Substitutions in a nanobody designed against DNA primase

The target was DNA primase, the enzyme that makes primers for DNA replication, or possibly one domain of it. The site lay mainly on β-strands, with aromatic side chains flanked by polar and charged ones.

Target sequence: MNVLDVLKSKGVTDSHKVWLDLEGNKATFPLFATDGRLVGFQQYTPDAPKKHKEPSKARYFTWSSEPALWGLDTVNPNDTLVFVTEAVFRATALQRLGVNAVSALGSSMHKPLLRLLNNHQTYKFVWVGDPDNAGAKLCKKFKHGGMQSPKDLDDMSDTELLMFSKVLLDNYR

Starting nanobody (VHH) sequence: QLQLVESGGGLVQAGGSMRLSCAASRNIADFAMGWHRQAPGKQRELVAKIIPPYTEAADSVKGRFTISRDNTKNTVYLQMNSLKVEDTAVYYCAAASFGGHPDYWGQGTQVTVSS

Co-folded model of the target and the binder:
């Protein structure tokens, strides 16, 4: 599985910040703190196993010096509604439809970061969880609400994704 | 714009050490930086990367090569120890733009390891 083909199919474009290592079949996404500092990364290797004794050789390898979100740099400031998803590719699926989305890189969130999002003066952050029990937990913790998708956003057809994005916008805009 | 200039290459005997430097034209605190190498007839390969404070070296050089940087001098280093003939290559400094544009690259410096 070629990393460049996967990125294209998952809605990653030239406007996204990605460091490509094509020989290693890897993509690295930068993670920024809310003040814009580069504080970490998530490395994606599509042909790697989900788990590995060496964390850097797993399919997803995430490292940061402090709690961070993927995609704060992608937010269109003209729209104050921002969805928070469990994975980069869930967020980029929504972004293809012109919707602001970022990722927590999982189904849990550090309490200080959650407080910053809930108290944010400009943006209204809304949780979009995967359809499992872990994805449901943060729905109640986001001040502005949350819901679960019926299937992983990046596994939806274009029609399914468009319809679900309408549900999101109707409920939270 | 970011310009990168490598220095410190040359001829060294197997088992020897060498330190490469990469001078950047401006502050690099917000960049991921890396060293790559290209031997004749081979594809360019990543040798080491630094996303401070995280560093990583390729398996082929792990334990022998160390990447570091000095933000006050806008300089990235590659310390190469226990050099082998197969380490012979042109070494390039690179900075990740993260903006979908090509990464920034230096002109390269030749390292030749003789037996």
């Amino acid at each position: 599985m070629n990393v460049l083909d996967v990125l294209k199919s998952k809605g990653v474009t030239d406007s996204h910040k990605v460091w490509l290592d094509l020989e290693g079949n890897k993509a690295t996404f930068p993670l920024f703190a809310t003040d814009g500092r580069l504080v970490g990364f998530q490395q994606y290797t599509p042909d790697a196993p989900k788990k590995h004794k060496e964390p850097s050789k797993a399919r997803y390898f995430t490292w940061s010096s402090e709690p961070a979100l993927w995609g704060l740099d992608t937010v269109n400031p003209n729209d104050t509604l921002v969805f928070v998803t469990e994975a980069v590719f869930r967020a980029t699926a929504l972004q293809r439809l012109g919707v602001n989305a970022v990722s927590a890189l999982g189904s849990s969130m550090h309490k200080p970061l959650l407080r910053l999002l809930n108290n944010h003066q400009t943006y209204k952050f809304v949780w979009v969880g995967d359809p499992d029990n872990a994805g449901a937990k943060l729905c109640k913790k986001f001040k502005h609400g949350g819901m679960q998708s019926p299937k992983d956003l990046d596994d939806m057809s274009d029609t399914e994704l468009l319809m679900f994005s309408k549900v999101l916008l109707d409920n939270y805009r | 714009q970011l310009q990168l200039v490598e220095s410190g290459g040359g001829l060294v005997q197997a088992g020897g050490s060498m330190r490469l430097s990469c001078a950047a034209s401006r502050n690099i605190a917000d960049f991921a930086m890396g060293w790559h190498r290209q031997a004749p007839g081979k594809q360019r390969e990543l040798v080491a990367k630094i996303i401070p404070p995280y560093t990583e070296a390729a398996d082929s050089v792990k334990g022998r090569f160390t990447i570091s940087r000095d933000n006050t001098k806008n300089t990235v280093y590659l310390q190469m120890n226990s050099l082998k003939v197969e380490d012979t290559a042109v070494y390039y400094c690179a900075a990740a733009s993260f903006g979908g544009h090509p990464d920034y690259w230096g002109q390269g410096t030749q390292v030749t390891v003789s037996s």

All structures and binding outcomes were computed, with no experimental measurement behind them. Numbering runs sequentially along each chain and follows no antibody scheme.

In the starting model, binder A32, K49, I51, A96 and F98 surrounded target W19, while the binder's CDR2 loop covered target F41, F61 and W63. Binder D59 formed a salt bridge with target K57. Each candidate was made from, and compared with, the best design so far, called the incumbent.

1. Y54I replaced a CDR2 tyrosine that lay against target F41, F61 and W63. Under Y54I, predicted affinity moved downward, and the starting design was retained. The candidate could not be placed reliably on the target. A short, branched side chain probably covered these three aromatic residues less well than the tyrosine ring.

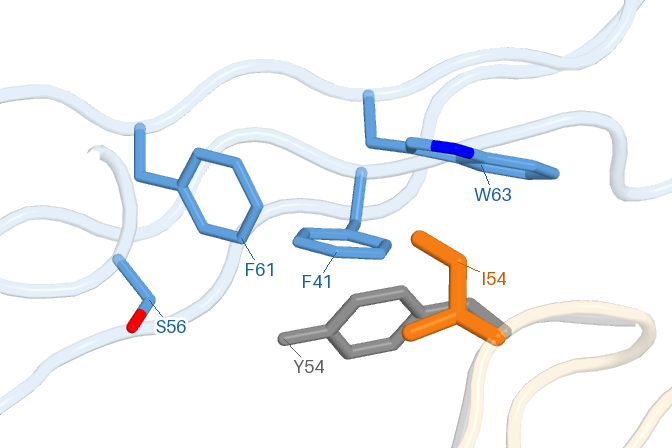
Y54I, laid onto the earlier pose, with the old side chain gray, the new one orange, and target F41, S56, F61 and W63 blue. In every panel, a dashed line is a polar contact in that particular model; the discussion ignores those that don't recur across predictions.

2. K49H changed a CDR2 lysine that rested on target W19 and hydrogen-bonded to target Q43. The binder carrying K49H underperformed the incumbent in predicted binding and was dropped. No dependable binding geometry emerged. Histidine plausibly lacked the reach to lie along a ring while also donating that hydrogen bond.

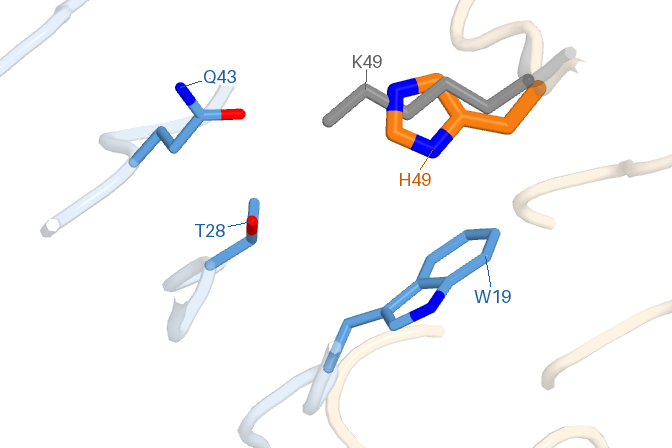
K49H with target W19, T28 and Q43.

3. P102K altered a CDR3 proline that had no consistent contact with the target. Carrying P102K, the modelled complex appeared about as stable as the incumbent, which was kept. The lysine found no regular partner either, suggesting that this position lay outside the working interface.

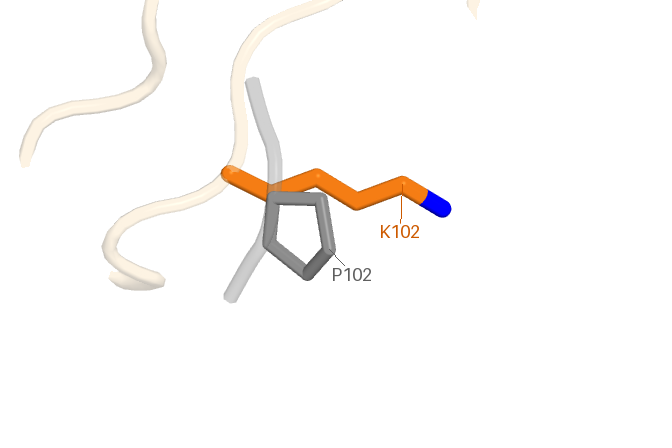
P102K, with no target residue close enough to be drawn.

4. K49L put leucine in place of the lysine that contacted target W19 and Q43. The K49L variant lost predicted affinity and was set aside. Its placement was uncertain. Leucine offers hydrocarbon surface but no side-chain hydrogen bond, so the result suggested a role for lysine's amino group or its length.

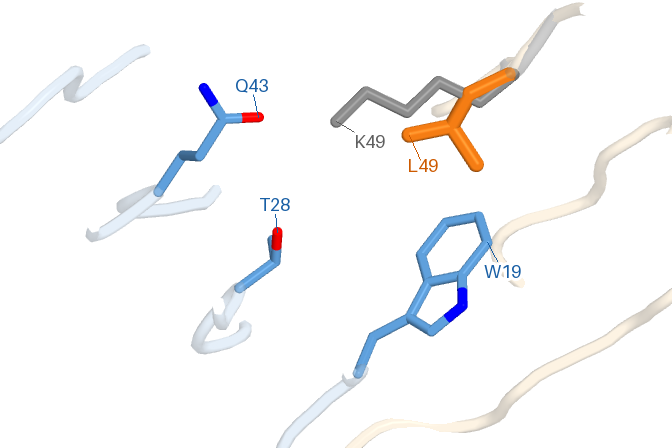
K49L, laid onto the earlier pose, with target W19, T28 and Q43.

5. G99N added a side chain to a CDR3 glycine that grazed target D14, H16 and K17. For the G99N variant, binding was predicted to deteriorate, and the incumbent stood. The model settled on no trustworthy arrangement, and the glycine's faint contacts did not explain the loss.

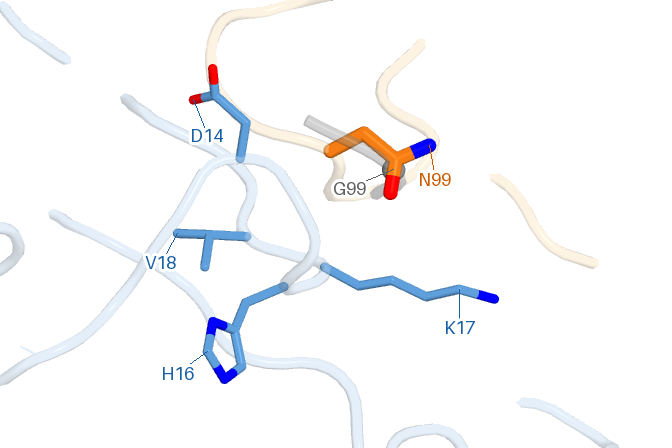
G99N with target D14, H16, K17 and V18.

6. F98W enlarged a CDR3 phenylalanine that contacted target K17, V18, W19 and P30 and shared a backbone hydrogen bond with K17. Under F98W, predicted affinity moved sharply upward, and the candidate became the incumbent. Tryptophan kept those neighbours and added target T28, F29 and L38, while the backbone bond moved to target V18. The larger ring probably filled this mostly nonpolar patch more completely.

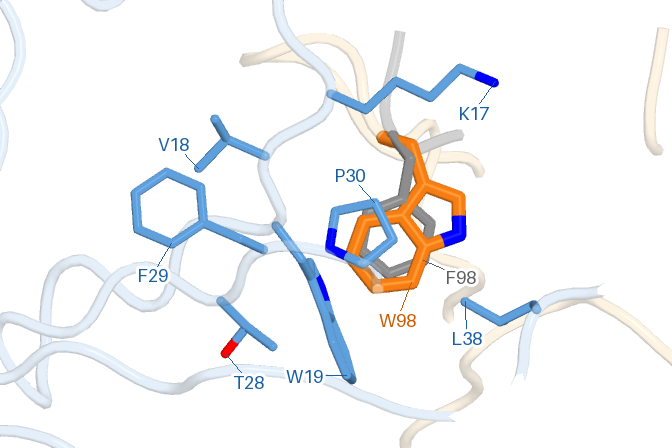
F98W with target K17, V18, W19, T28, F29, P30 and L38.

7. P52L replaced a CDR2 proline that only brushed target W63. The binder carrying P52L outperformed the incumbent in predicted binding, and L52 was carried forward with W98. The leucine nestled against target L38, V39, G40 and W63, apparently burying hydrophobic surface that the compact proline had left open.

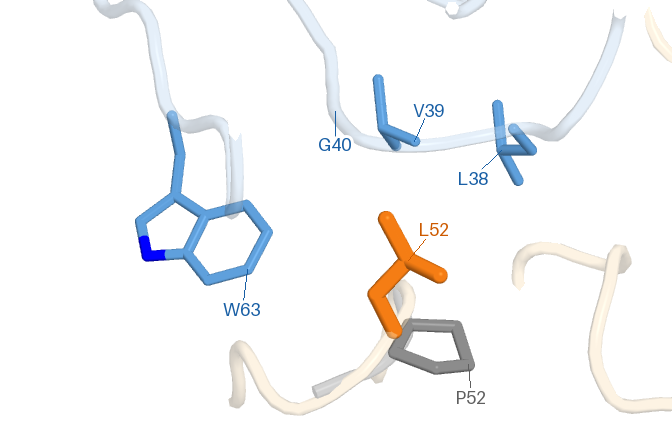
P52L with target L38, V39, G40 and W63.

8. D30F+E56Y+W98F changed all three CDRs. Binder D30 had leaned on target L38, and binder E56 had skimmed target S56. Binder W98 had contacted target K17, V18, W19, T28 and P30, with a backbone hydrogen bond to V18. Carrying these substitutions, the modelled complex appeared far less stable than the incumbent, and none was kept. No reliable pose was found. Reversing F98W probably contributed, although the three effects could not be separated.

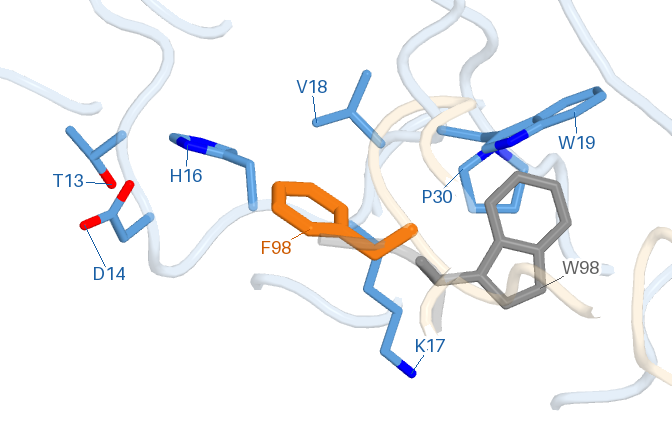
W98F, laid onto the earlier pose, with target T13, D14, H16, K17, V18, W19 and P30.

9. M33I+A96F+G99D altered a CDR1 methionine without steady target contact, a CDR3 alanine against target W19, and a glycine whose backbone by then hydrogen-bonded to target V18. This variant gained predicted affinity, and all three substitutions entered the incumbent. Binder I33 remained without a steady partner, F96 covered target V18 and W19, and binder D99 lightly touched target K17. The backbone bonds from binder positions 98 and 99 to target V18 disappeared. Added aromatic packing may have outweighed that loss, but no substitution was tested alone.

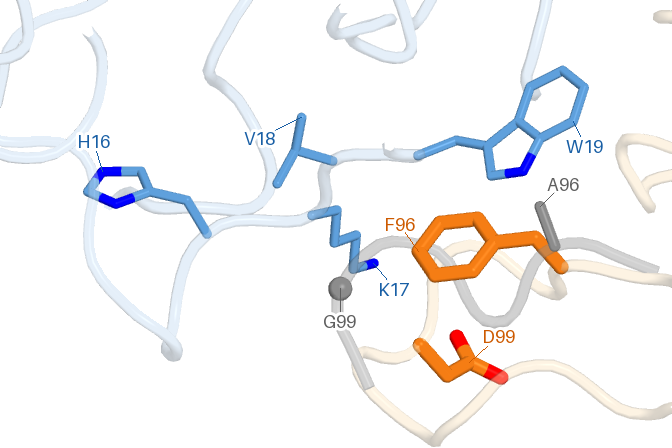
A96F and G99D with target H16, K17, V18 and W19.

10. Y54H put a smaller, more polar ring where tyrosine met target F41, F61 and W63. For the Y54H variant, binding was expected to deteriorate greatly, and it was rejected. Histidine held target F41 and F61 but not W63. Binder I51 left target W19, and the salt bridge from binder D59 to target K57 broke, although binder L46 gained a backbone hydrogen bond to target E23. Incomplete coverage of the aromatic cluster seemed to unsettle the wider interface.

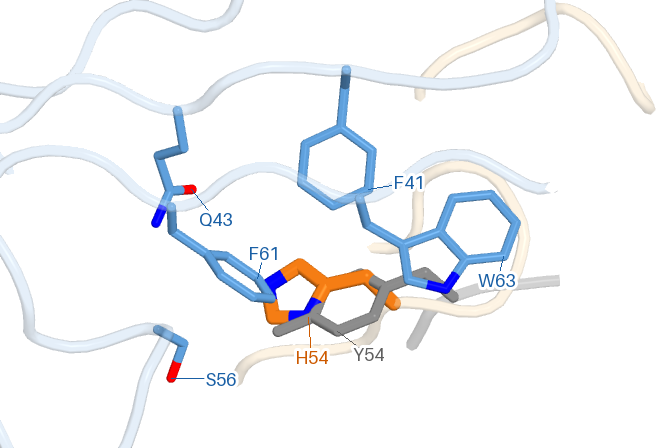
Y54H with target F41, Q43, S56, F61 and W63.

11. L52F enlarged the leucine seated against target L38, V39, G40 and W63. Under L52F, computed affinity fell steeply, so leucine stayed. Phenylalanine made no lasting target contact, which suggested that its rigid, bulkier ring did not fit the space.

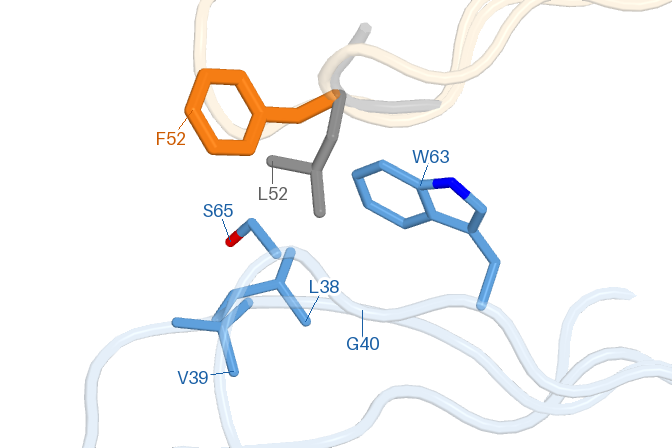
L52F with target L38, V39, G40, W63 and S65.

12. L52V shortened the same leucine, which faced target L38, V39, G40 and W63. The binder carrying L52V underperformed the incumbent in modelled binding and was not adopted. Valine retained target L38, V39 and W63 but missed G40. It probably offered suitable chemistry with too little reach.

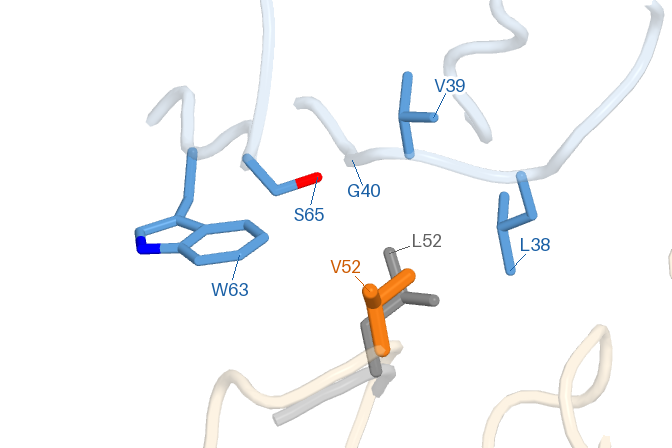
L52V with target L38, V39, G40, W63 and S65.

13. D30Y+Y54W+D103R replaced the aspartate beside target L38, the tyrosine on target F41, F61 and W63, and a CDR3 aspartate at the edge of target W19. With these substitutions, the predicted complex appeared much less stable than the incumbent, which remained. The binder shifted: its W54 moved to target K17, V18, W19, P30 and L38, its Y30 grazed target K26 and Q43, and its R103 had no steady partner. Binder L52 lost target G40, and binder F96 lost target W19. The new tryptophan may have competed for the patch used by binder W98, but no single cause was isolated.

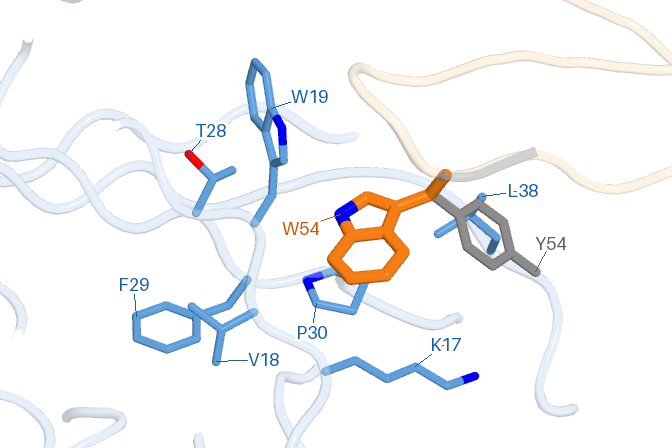
Y54W, with the old binder laid onto the new pose, and target K17, V18, W19, T28, F29, P30 and L38.

14. W98D exchanged the tryptophan lying on target K17, W19, T28 and P30 for aspartate. The W98D variant lost a great deal of predicted affinity and was discarded. In a shifted pose, binder D98 merely brushed target F32 and G36. Binder K49 and I51 left target W19, and binder L52 left target L38. Instead, binder H36 met target W19, binder Q43 met target L22, and binder E45 approached the like-charged target D21. A small, charged residue apparently could not replace the aromatic anchor.

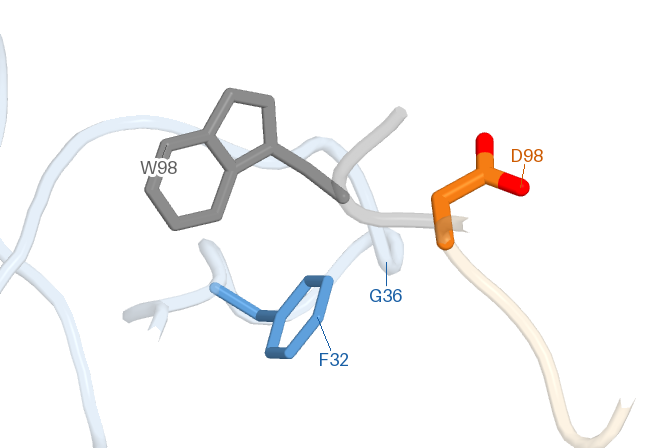
W98D, with the old binder laid onto the new pose, and target F32 and G36.

15. E56D shortened a CDR2 glutamate in marginal contact with target S56. For the E56D variant, predicted binding deteriorated, and glutamate was kept. The aspartate just reached target Q43, binder L46 gained contact with target W19, and binder L52 lost target L38 and G40. Poorer seating of L52 may have been responsible, though the local contacts did not explain why it occurred.

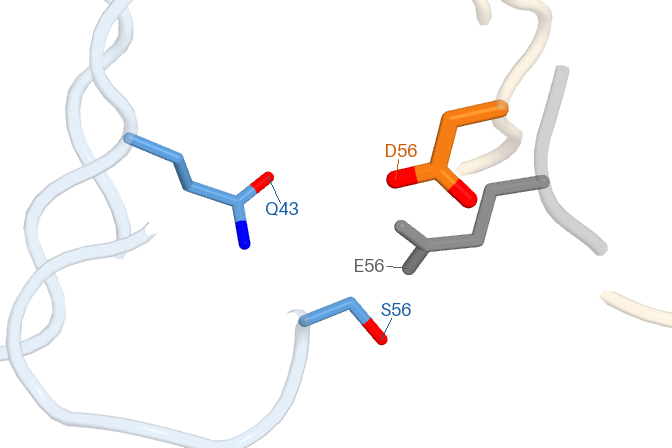
E56D with target Q43 and S56.

16. K49L was tried again, now in the current incumbent, where the lysine still lay on target W19 and hydrogen-bonded to target Q43. Under K49L, predicted affinity moved far downward, and lysine was retained. Again the binder could not be positioned with confidence. The packing gained elsewhere evidently did not make up for lysine's reach and polar tip.

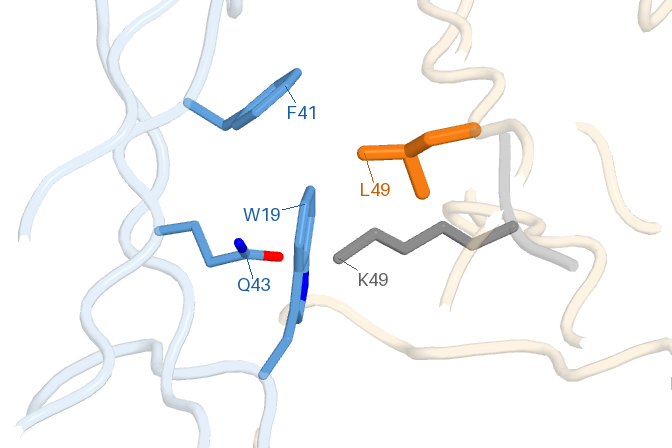
K49L with target W19, F41 and Q43.

17. D103E lengthened the CDR3 aspartate that skimmed target W19. The binder carrying D103E outperformed the incumbent in predicted binding and replaced it. Glutamate both lay against target W19 and hydrogen-bonded to it, while binder L52 lost contact with target G40. The extra methylene probably brought the carboxylate within reach of the indole NH.

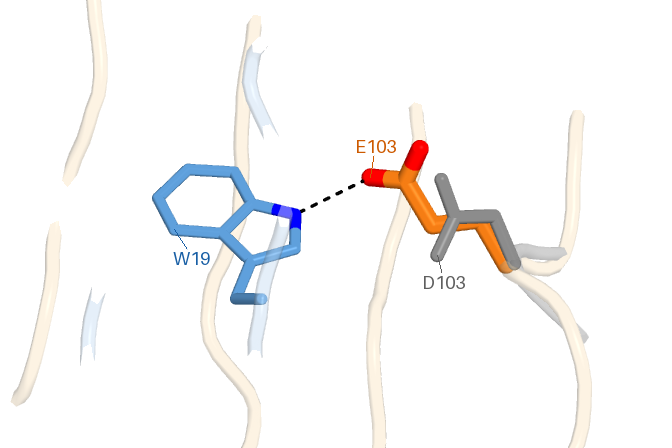
D103E with target W19.

The best design overall was candidate 17, which carried M33I+P52L+A96F+F98W+G99D+D103E. It was predicted to bind far better than the starting design, and its interface was modelled with confidence.

Final sequence: QLQLVESGGGLVQAGGSMRLSCAASRNIADFAIGWHRQAPGKQRELVAKIILPYTEAADSVKGRFTISRDNTKNTVYLQMNSLKVEDTAVYYCAAFSWDGHPEYWGQGTQVTVSS

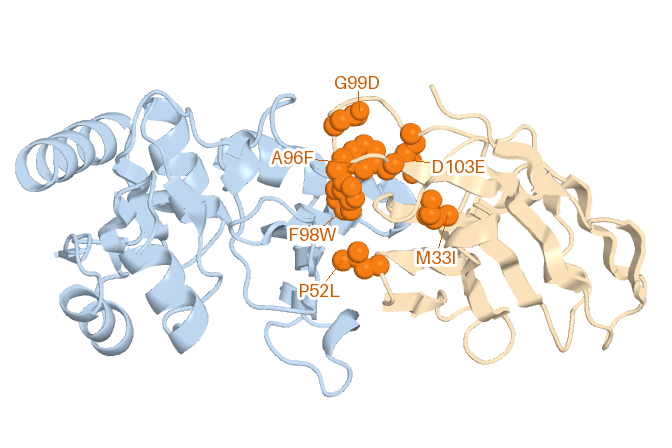
The whole final complex, with the target pale blue, the binder pale orange, and side chains that differ from the start as orange spheres.

The predictions favored a binder that enclosed target W19 with both nonpolar and polar contacts. Binder A32, K49, I51, F96, W98 and E103 all met this residue. Tryptophan served best at binder position 98, extending over target K17, T28 and P30. Position 49 favored lysine, which also hydrogen-bonded to target Q43, and position 103 favored an acid long enough to hydrogen-bond to target W19. Binder F96 was supported only together with I33 and D99.

On the neighbouring surface, the models preferred tyrosine at binder position 54, spanning target F41, F61 and W63, and a medium-sized aliphatic residue, leucine, at binder position 52, against target L38, V39 and W63. Binder P53 and D30 added contacts with target W63 and L38, respectively. Binder framework residues D59 and K62 formed salt bridges with target K57 and E54, although neither was varied.

The changes to avoid, as predicted, were histidine or leucine at binder position 49, isoleucine or histidine at 54, a shorter or bulkier residue at 52, a smaller residue at 98, and aspartate at 56. Asparagine at 99 was also unfavorable in the starting design. Added hydrophobic bulk appeared to help only where its shape matched the available space.